Side-chain recognition in a minibinder against YDR020C

The target was the putative uridine kinase YDR020C from Kluyveromyces, possibly a single domain of it.

Target sequence: MSRPIVINIASGHYAGAEQISESIKEKLQGIFKHEIKMINLNERAISPKQYSDKDYDFNKIIKEIECLPSTSGLVIVLVYGCYSIYDAKLNELSSLKVYVDSDGDKRLINMINQESVNASEELAACITHYMDRLRPEMIKYVEPSKAHADIILPSMNDNLGTAIIVDGIVKVVEQHQGGELKESPTLFPHLDFNIERLEMESERYYDLS

Starting binder sequence: GDEEKFEIGELLYKYAKEFAKEDEIGRAIARIILKAVEEVYEEVKDPEHKAILEDRIKELRELLN

The two are predicted to dock like this:
């Protein structure tokens, strides 16, 4: 009956795709009762890891989304992880593609904190892994996929941008229930403009205070 | 052992130098690493290893000043 509304949320490693996705889920649950499914692509990596797109079977991921249980109700699927906007066929399913950006090597700071690195030996290993594996993967495969995003959030802590994404999803859901559009809405240029303007105004206000 | 701790300190020093040349975030990372080099210095017992790490710490403090 209804196909799921698919929202794709990507970032580099430790750059906030998971945190943003959880925040969106929580806000949507406060707004409506539609079922929200979470698919973490980072958990779908094939072992042993090559730190590349070869770690993922995108056709299998697409079949997983297409085979989600169909009910009389609408399902919203949040697909998140580093490669969530990498594959063209996966992107064709998407109603909205988000990339959560990060300044410089802030991802390494996030990694150190999230992994609770406390000893010099752990720190050396952490930085070595980041420099040898994660950073090259991000540069070669993940960061170029940002070009496919409809919306770019400048950080994982962007509450204004997250709220705008939530509002956009609600409008897509309303349009789906209204039956006027049969394809993904074309809101991303307008939504992208609004997010950038709101962020600029917010930054100017904080700088003045 | 002592030699393994010293090698960790040297590796951390090299990374701290790399990040210290970057932007504000890189310099913040370098300061985190400097603290770890200082901890290695306190743990290392060989006088030659300590002298080398002391010079490394001084250099990093100057870079991050």

All structures here were modeled, so every effect on binding is a prediction, not a measurement.

In round 1, I8->A/A28->Q increased predicted affinity. In the binder's first helix, I8 had rested against target S120 and E121, and alanine kept only the contact with E121. In the second helix, A28 had hardly reached target I109, whereas glutamine lay against it. The longer side chain may have added useful packing, although either substitution could have supplied the gain. This design became the template.

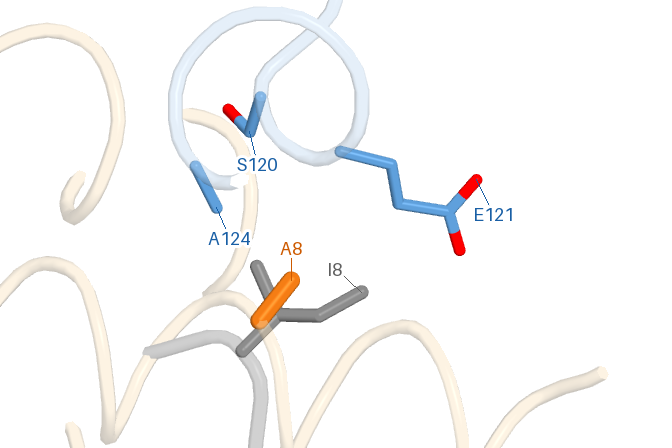
I8->A beside target S120, E121 and A124, with the old side chain in gray, the new one in orange and target residues in blue. Throughout, dashed lines are the polar contacts of just the one model drawn; a bond that most other predictions lack is treated as absent in the text.

Round 2 introduced E4->K/E22->R, and predicted affinity rose. Both binder glutamates had sat near acidic target residues, E4 near E121 and E22, in the loop between the helices, near D105. K4 made no lasting target contact, while R22 formed a salt bridge with D105. Trading two repulsions for an attraction plausibly explained the gain, even though binder D23 now lay near D105. Both substitutions were carried forward.

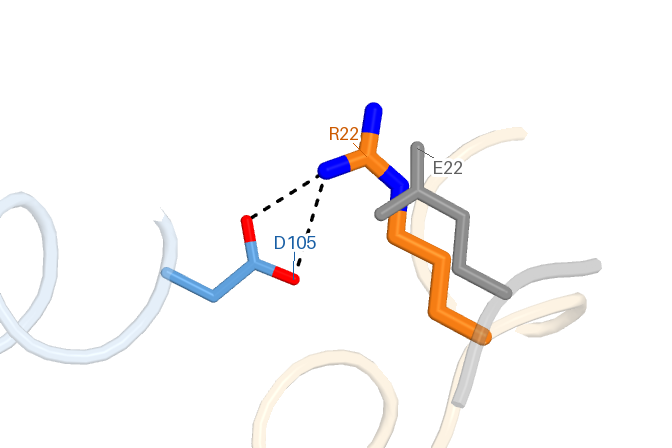
E22->R with target D105.

With R22->K/E39->L in round 3, predicted affinity fell sharply. The binder's K22 kept the salt bridge to target D105 but also approached the positive charge of target R135. Position 39, in the second helix, only grazed the target with either side chain. Lysine may have suited the loop less well than arginine, whose guanidinium group offers more hydrogen bonds, but the contacts did not account for so large a loss.

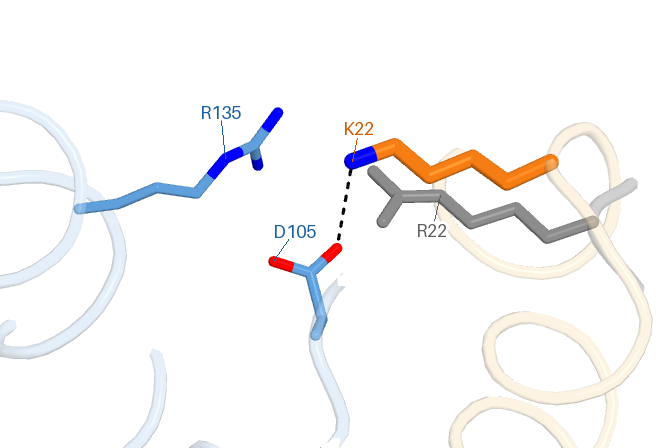
R22->K with target D105 and R135.

Round 4 tested K5->R/Y15->H, which greatly decreased predicted affinity. Position 5, in the binder's first helix, brushed target E121 both before and after. Further along that helix, Y15 had packed against target I127 and T128 and hydrogen-bonded to T128. Histidine preserved the bond but packed only against I127, and binder R22 came near target R135. A smaller, more polar ring may have covered this surface less well, though its share of the loss was uncertain.

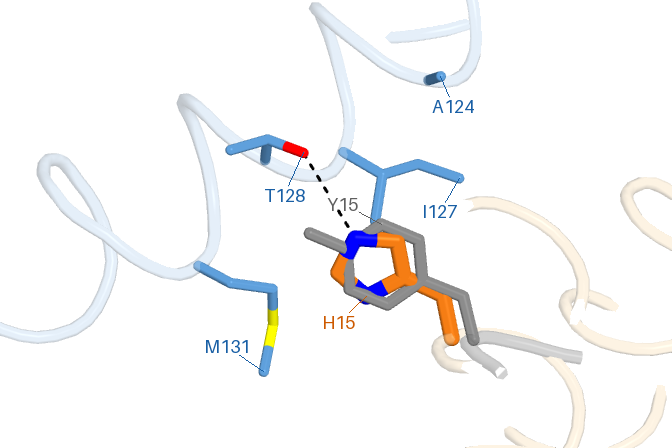
Y15->H with target A124, I127, T128 and M131.

In round 5, A8->V/I25->N produced a large increase in predicted affinity. Valine regained the contact with target S120 while keeping E121. Early in the binder's second helix, I25 had lain against target D105 and K106. Asparagine instead hydrogen-bonded to target D103 and packed against D105 and I109, and binder I32 gained a contact with target L123. An amide probably suited this charged patch better than a hydrocarbon did, but the two substitutions were not tested separately. The design became the new template.

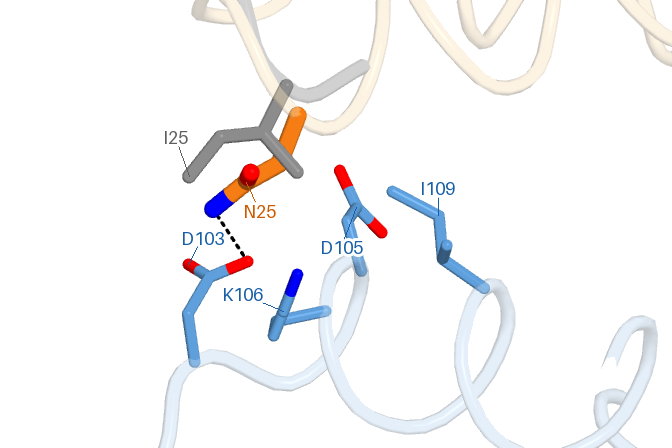
I25->N with target D103, D105, K106 and I109.

L12->R/F19->H, in round 6, decreased predicted affinity severely, and the binder could no longer be placed reliably on the target. In the template's first helix, L12 had nestled against target S120, L123 and A124, and F19 against D105 and L108. Putting a charge and a polar ring at these positions probably compromised two largely hydrophobic contacts at once.

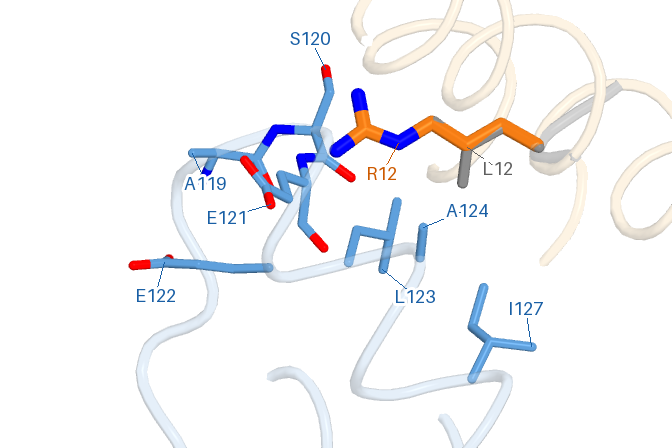
L12->R, laid onto the template's pose, with target residues including S120, L123, A124 and I127.

Round 7 brought D23->S/A36->I and left predicted affinity essentially unchanged. Serine removed the binder loop charge near target D103 and D105 and made no stable contact of its own. In the second helix, A36 had touched target S120 and formed a backbone hydrogen bond with it. Isoleucine packed against S120 and L123, but that bond disappeared, as did the contact between binder I32 and L123. Gains and losses may have canceled, and the template was retained.

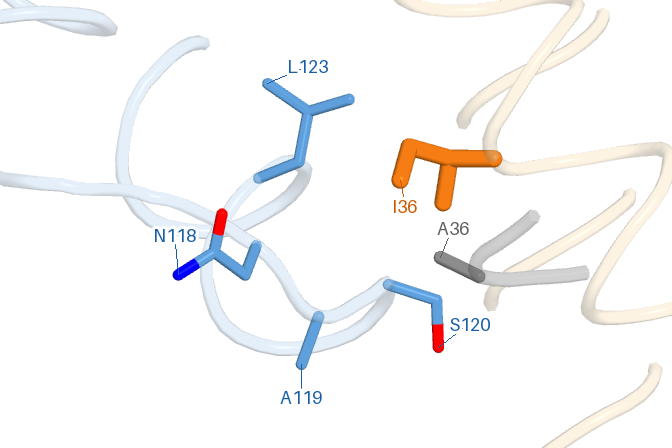
A36->I with target N118, A119, S120 and L123.

Predicted affinity under F19->L/N25->V, in round 8, was much lower. The binder's L19 met target M131 instead of D105 and L108. V25 lay against target D105 and K106, much as the original isoleucine had, and could not supply the side-chain hydrogen bond to D103. Binder I32 also left target L123. The result was consistent with a preference for an aromatic ring at 19, a polar group at 25, or both.

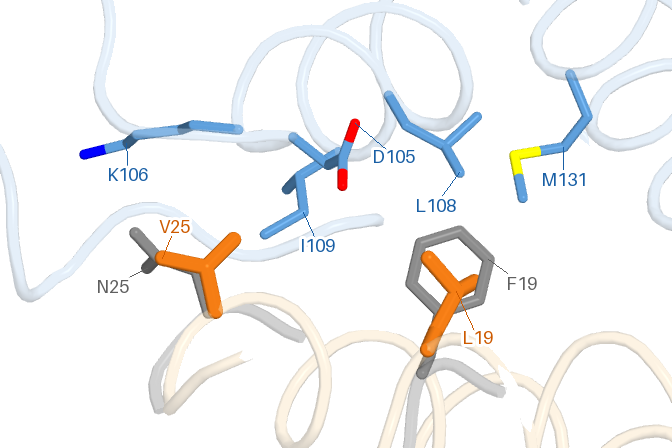
F19->L/N25->V, with the old binder laid onto the new pose, near target D105, K106, L108, I109 and M131.

Round 9 combined L12->F/Y15->K, and predicted affinity dropped steeply. The binder's F12 touched the same target residues as leucine had, but K15 held neither the packing against I127 nor the hydrogen bond to T128. Binder V8 also lost target S120 and E121, and A36 lost its backbone bond to S120. These wider losses suggested that the binder sat differently, perhaps because of the bulk at 12 or the missing ring at 15.

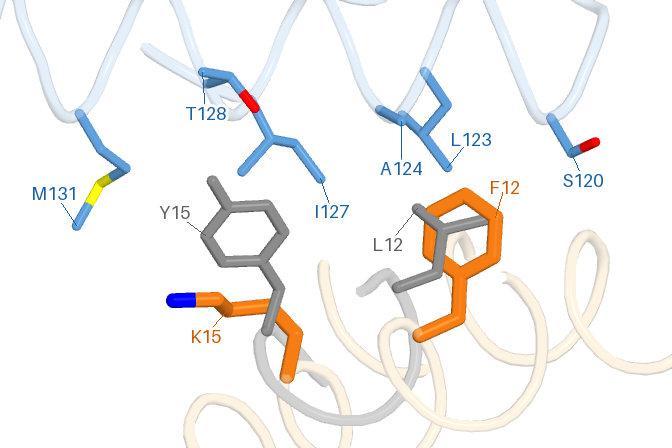
L12->F/Y15->K with target S120, L123, A124, I127, T128 and M131.

For L12->F/Y15->F in round 10, the decrease in predicted affinity was again large, and no dependable binding arrangement emerged. The binder's Y15 had lost only its hydroxyl, the group that bonded to target T128, so keeping an aromatic ring there was not enough to offset the other changes. F12 was common to this round and the previous one, suggesting that its rigid ring fitted poorly against target S120, L123 and A124.

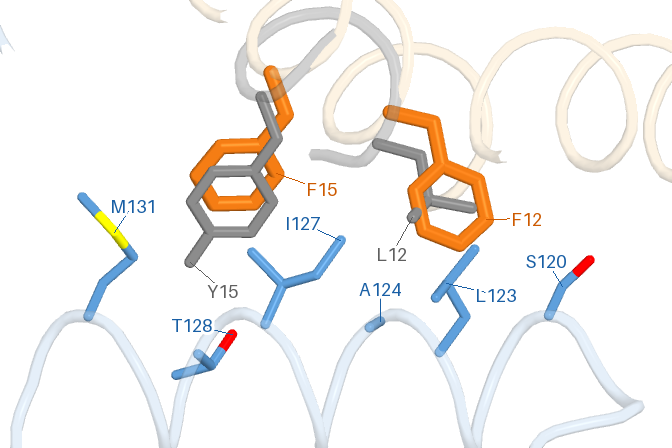
L12->F/Y15->F with target S120, L123, A124, I127, T128 and M131.

In round 11, V8->K/A36->Y lowered predicted affinity substantially. Despite its positive charge, the binder's K8 formed no salt bridge with target E121; it gave up valine's packing and only skimmed A124. Y36 spread across target N118, A119, S120 and L123 but lacked the backbone bond to S120. Binder N25 lost its packing on D105, and I33 replaced I32 against L123. Large side chains on both sides of S120 may have disturbed a close fit.

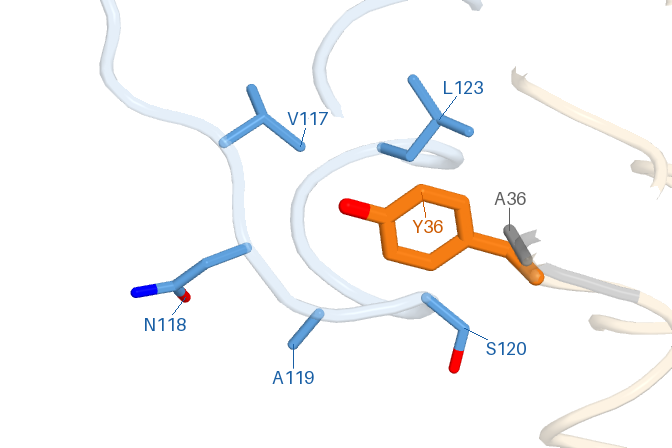
A36->Y with target V117, N118, A119, S120 and L123.

Y15->F/I33->V made no appreciable difference to predicted affinity in round 12, and the template stayed in place. The binder's F15 packed against target I127 and T128 without a hydrogen bond. In the second helix, I33 had packed against I127, whereas valine only grazed it and L123, and I32 lost its contact with L123. The ring at 15 therefore seemed to matter more than the hydroxyl, which strengthened the case against F12 in round 10.

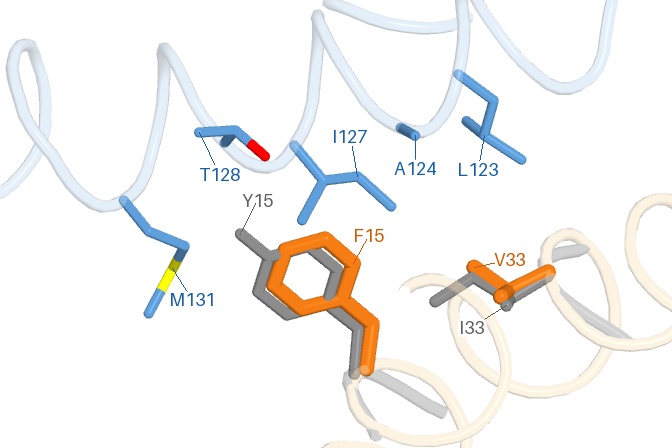
Y15->F/I33->V with target L123, A124, I127, T128 and M131.

Round 13 paired L12->H/I29->L, and predicted affinity decreased. The binder's H12 stayed against target L123 and A124 and added hydrogen bonds to S120, including its backbone. In the second helix, L29 kept isoleucine's contacts with target L108 and I109 but lost D105, and I32 again left L123. The new bonds may not have repaid the cost of burying a polar ring, or the altered branching at 29 may have loosened the fit.

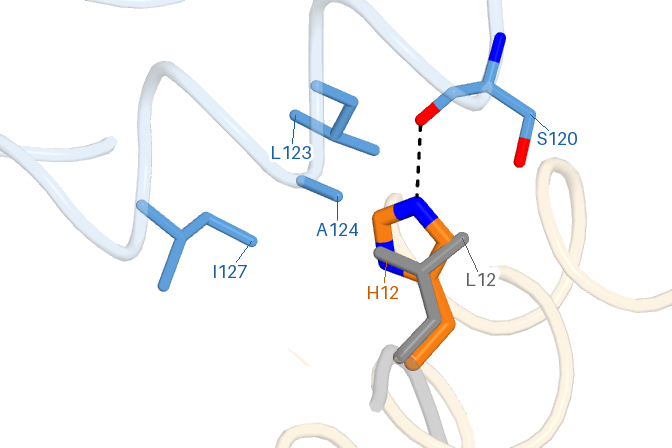
L12->H with target S120, L123, A124 and I127.

With Y15->H/F19->M in round 14, predicted affinity declined. The binder's H15 retained both the contact with target I127 and the hydrogen bond to T128. M19, like the earlier leucine, met target M131 instead of D105 and L108, and binder I32 lost L123. This suggested that a hydrophobic chain could not simply stand in for phenylalanine, although H15 had also appeared in round 4 and may have contributed.

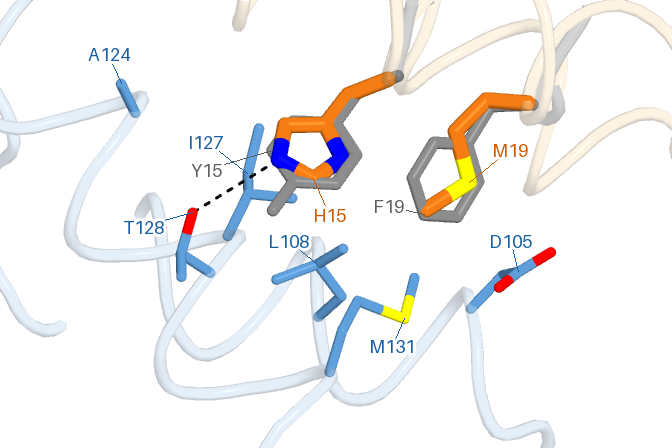
Y15->H/F19->M with target D105, L108, A124, I127, T128 and M131.

Round 15 applied I32->G/I33->V, which caused a large fall in predicted affinity and left the binder's position uncertain. In the template, these neighbors had packed against target L123 and I127, respectively. Because V33 had been tolerated in round 12, glycine was the likelier cause. That round had also tolerated losing the contact between I32 and L123, so glycine may have acted mainly by destabilizing the binder's second helix.

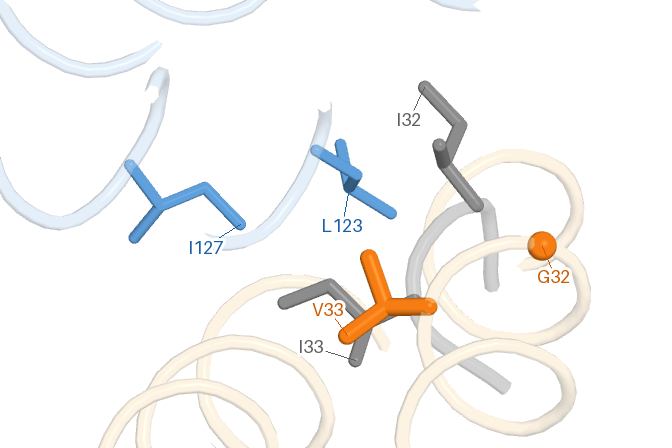
I32->G/I33->V with target L123 and I127.

In round 16, F19->E/D23->E decreased predicted affinity heavily, with no convincing complex modeled. The binder's ring against target D105 and L108 had been replaced by a carboxylate, while position 23 remained acidic in the loop that had faced D103 and D105. Lost packing and added repulsion were the probable causes.

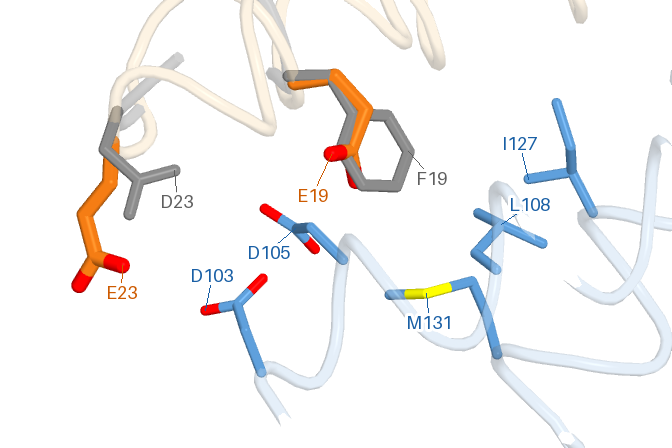
F19->E/D23->E, laid onto the template's pose, with target D103, D105, L108, I127 and M131.

The best design was the template from round 5, carrying E4->K/I8->V/E22->R/I25->N/A28->Q. Its predicted affinity was far above that of the starting binder, and its interface was modeled with confidence.

Final binder sequence: GDEKKFEVGELLYKYAKEFAKRDENGRQIARIILKAVEEVYEEVKDPEHKAILEDRIKELRELLN

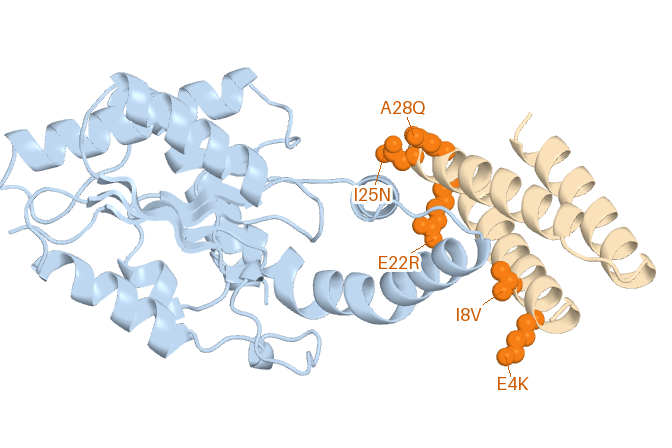
The final complex, with the target in pale blue, the binder in pale orange and side chains that differ from the start as orange spheres.

Within the limits of paired substitutions, the predictions favored a closely fitted, mostly hydrophobic face against the target helix running through S120 to T128. The binder supplied it with a compact valine at 8, leucine at 12, tyrosine or phenylalanine at 15, aliphatic side chains at 32 and 33, and alanine or isoleucine at 36. Against target L108 and I109, the preferred set was phenylalanine at 19, glutamine at 28 and isoleucine at 29. The acidic patch at target D103 and D105 was best matched by arginine at 22 and a hydrogen-bonding asparagine at 25, and position 4, near target E121, fared better with lysine than with glutamate.

The predictions argued against rings or charge at binder position 12, histidine or lysine at 15, any tested replacement of F19, and glycine at 32. Lysine at 8 combined with tyrosine at 36 was also disfavored. Extra contacts or hydrogen bonds did not by themselves raise predicted affinity, and the favored designs added polar partners at the charged edge while preserving the hydrophobic center.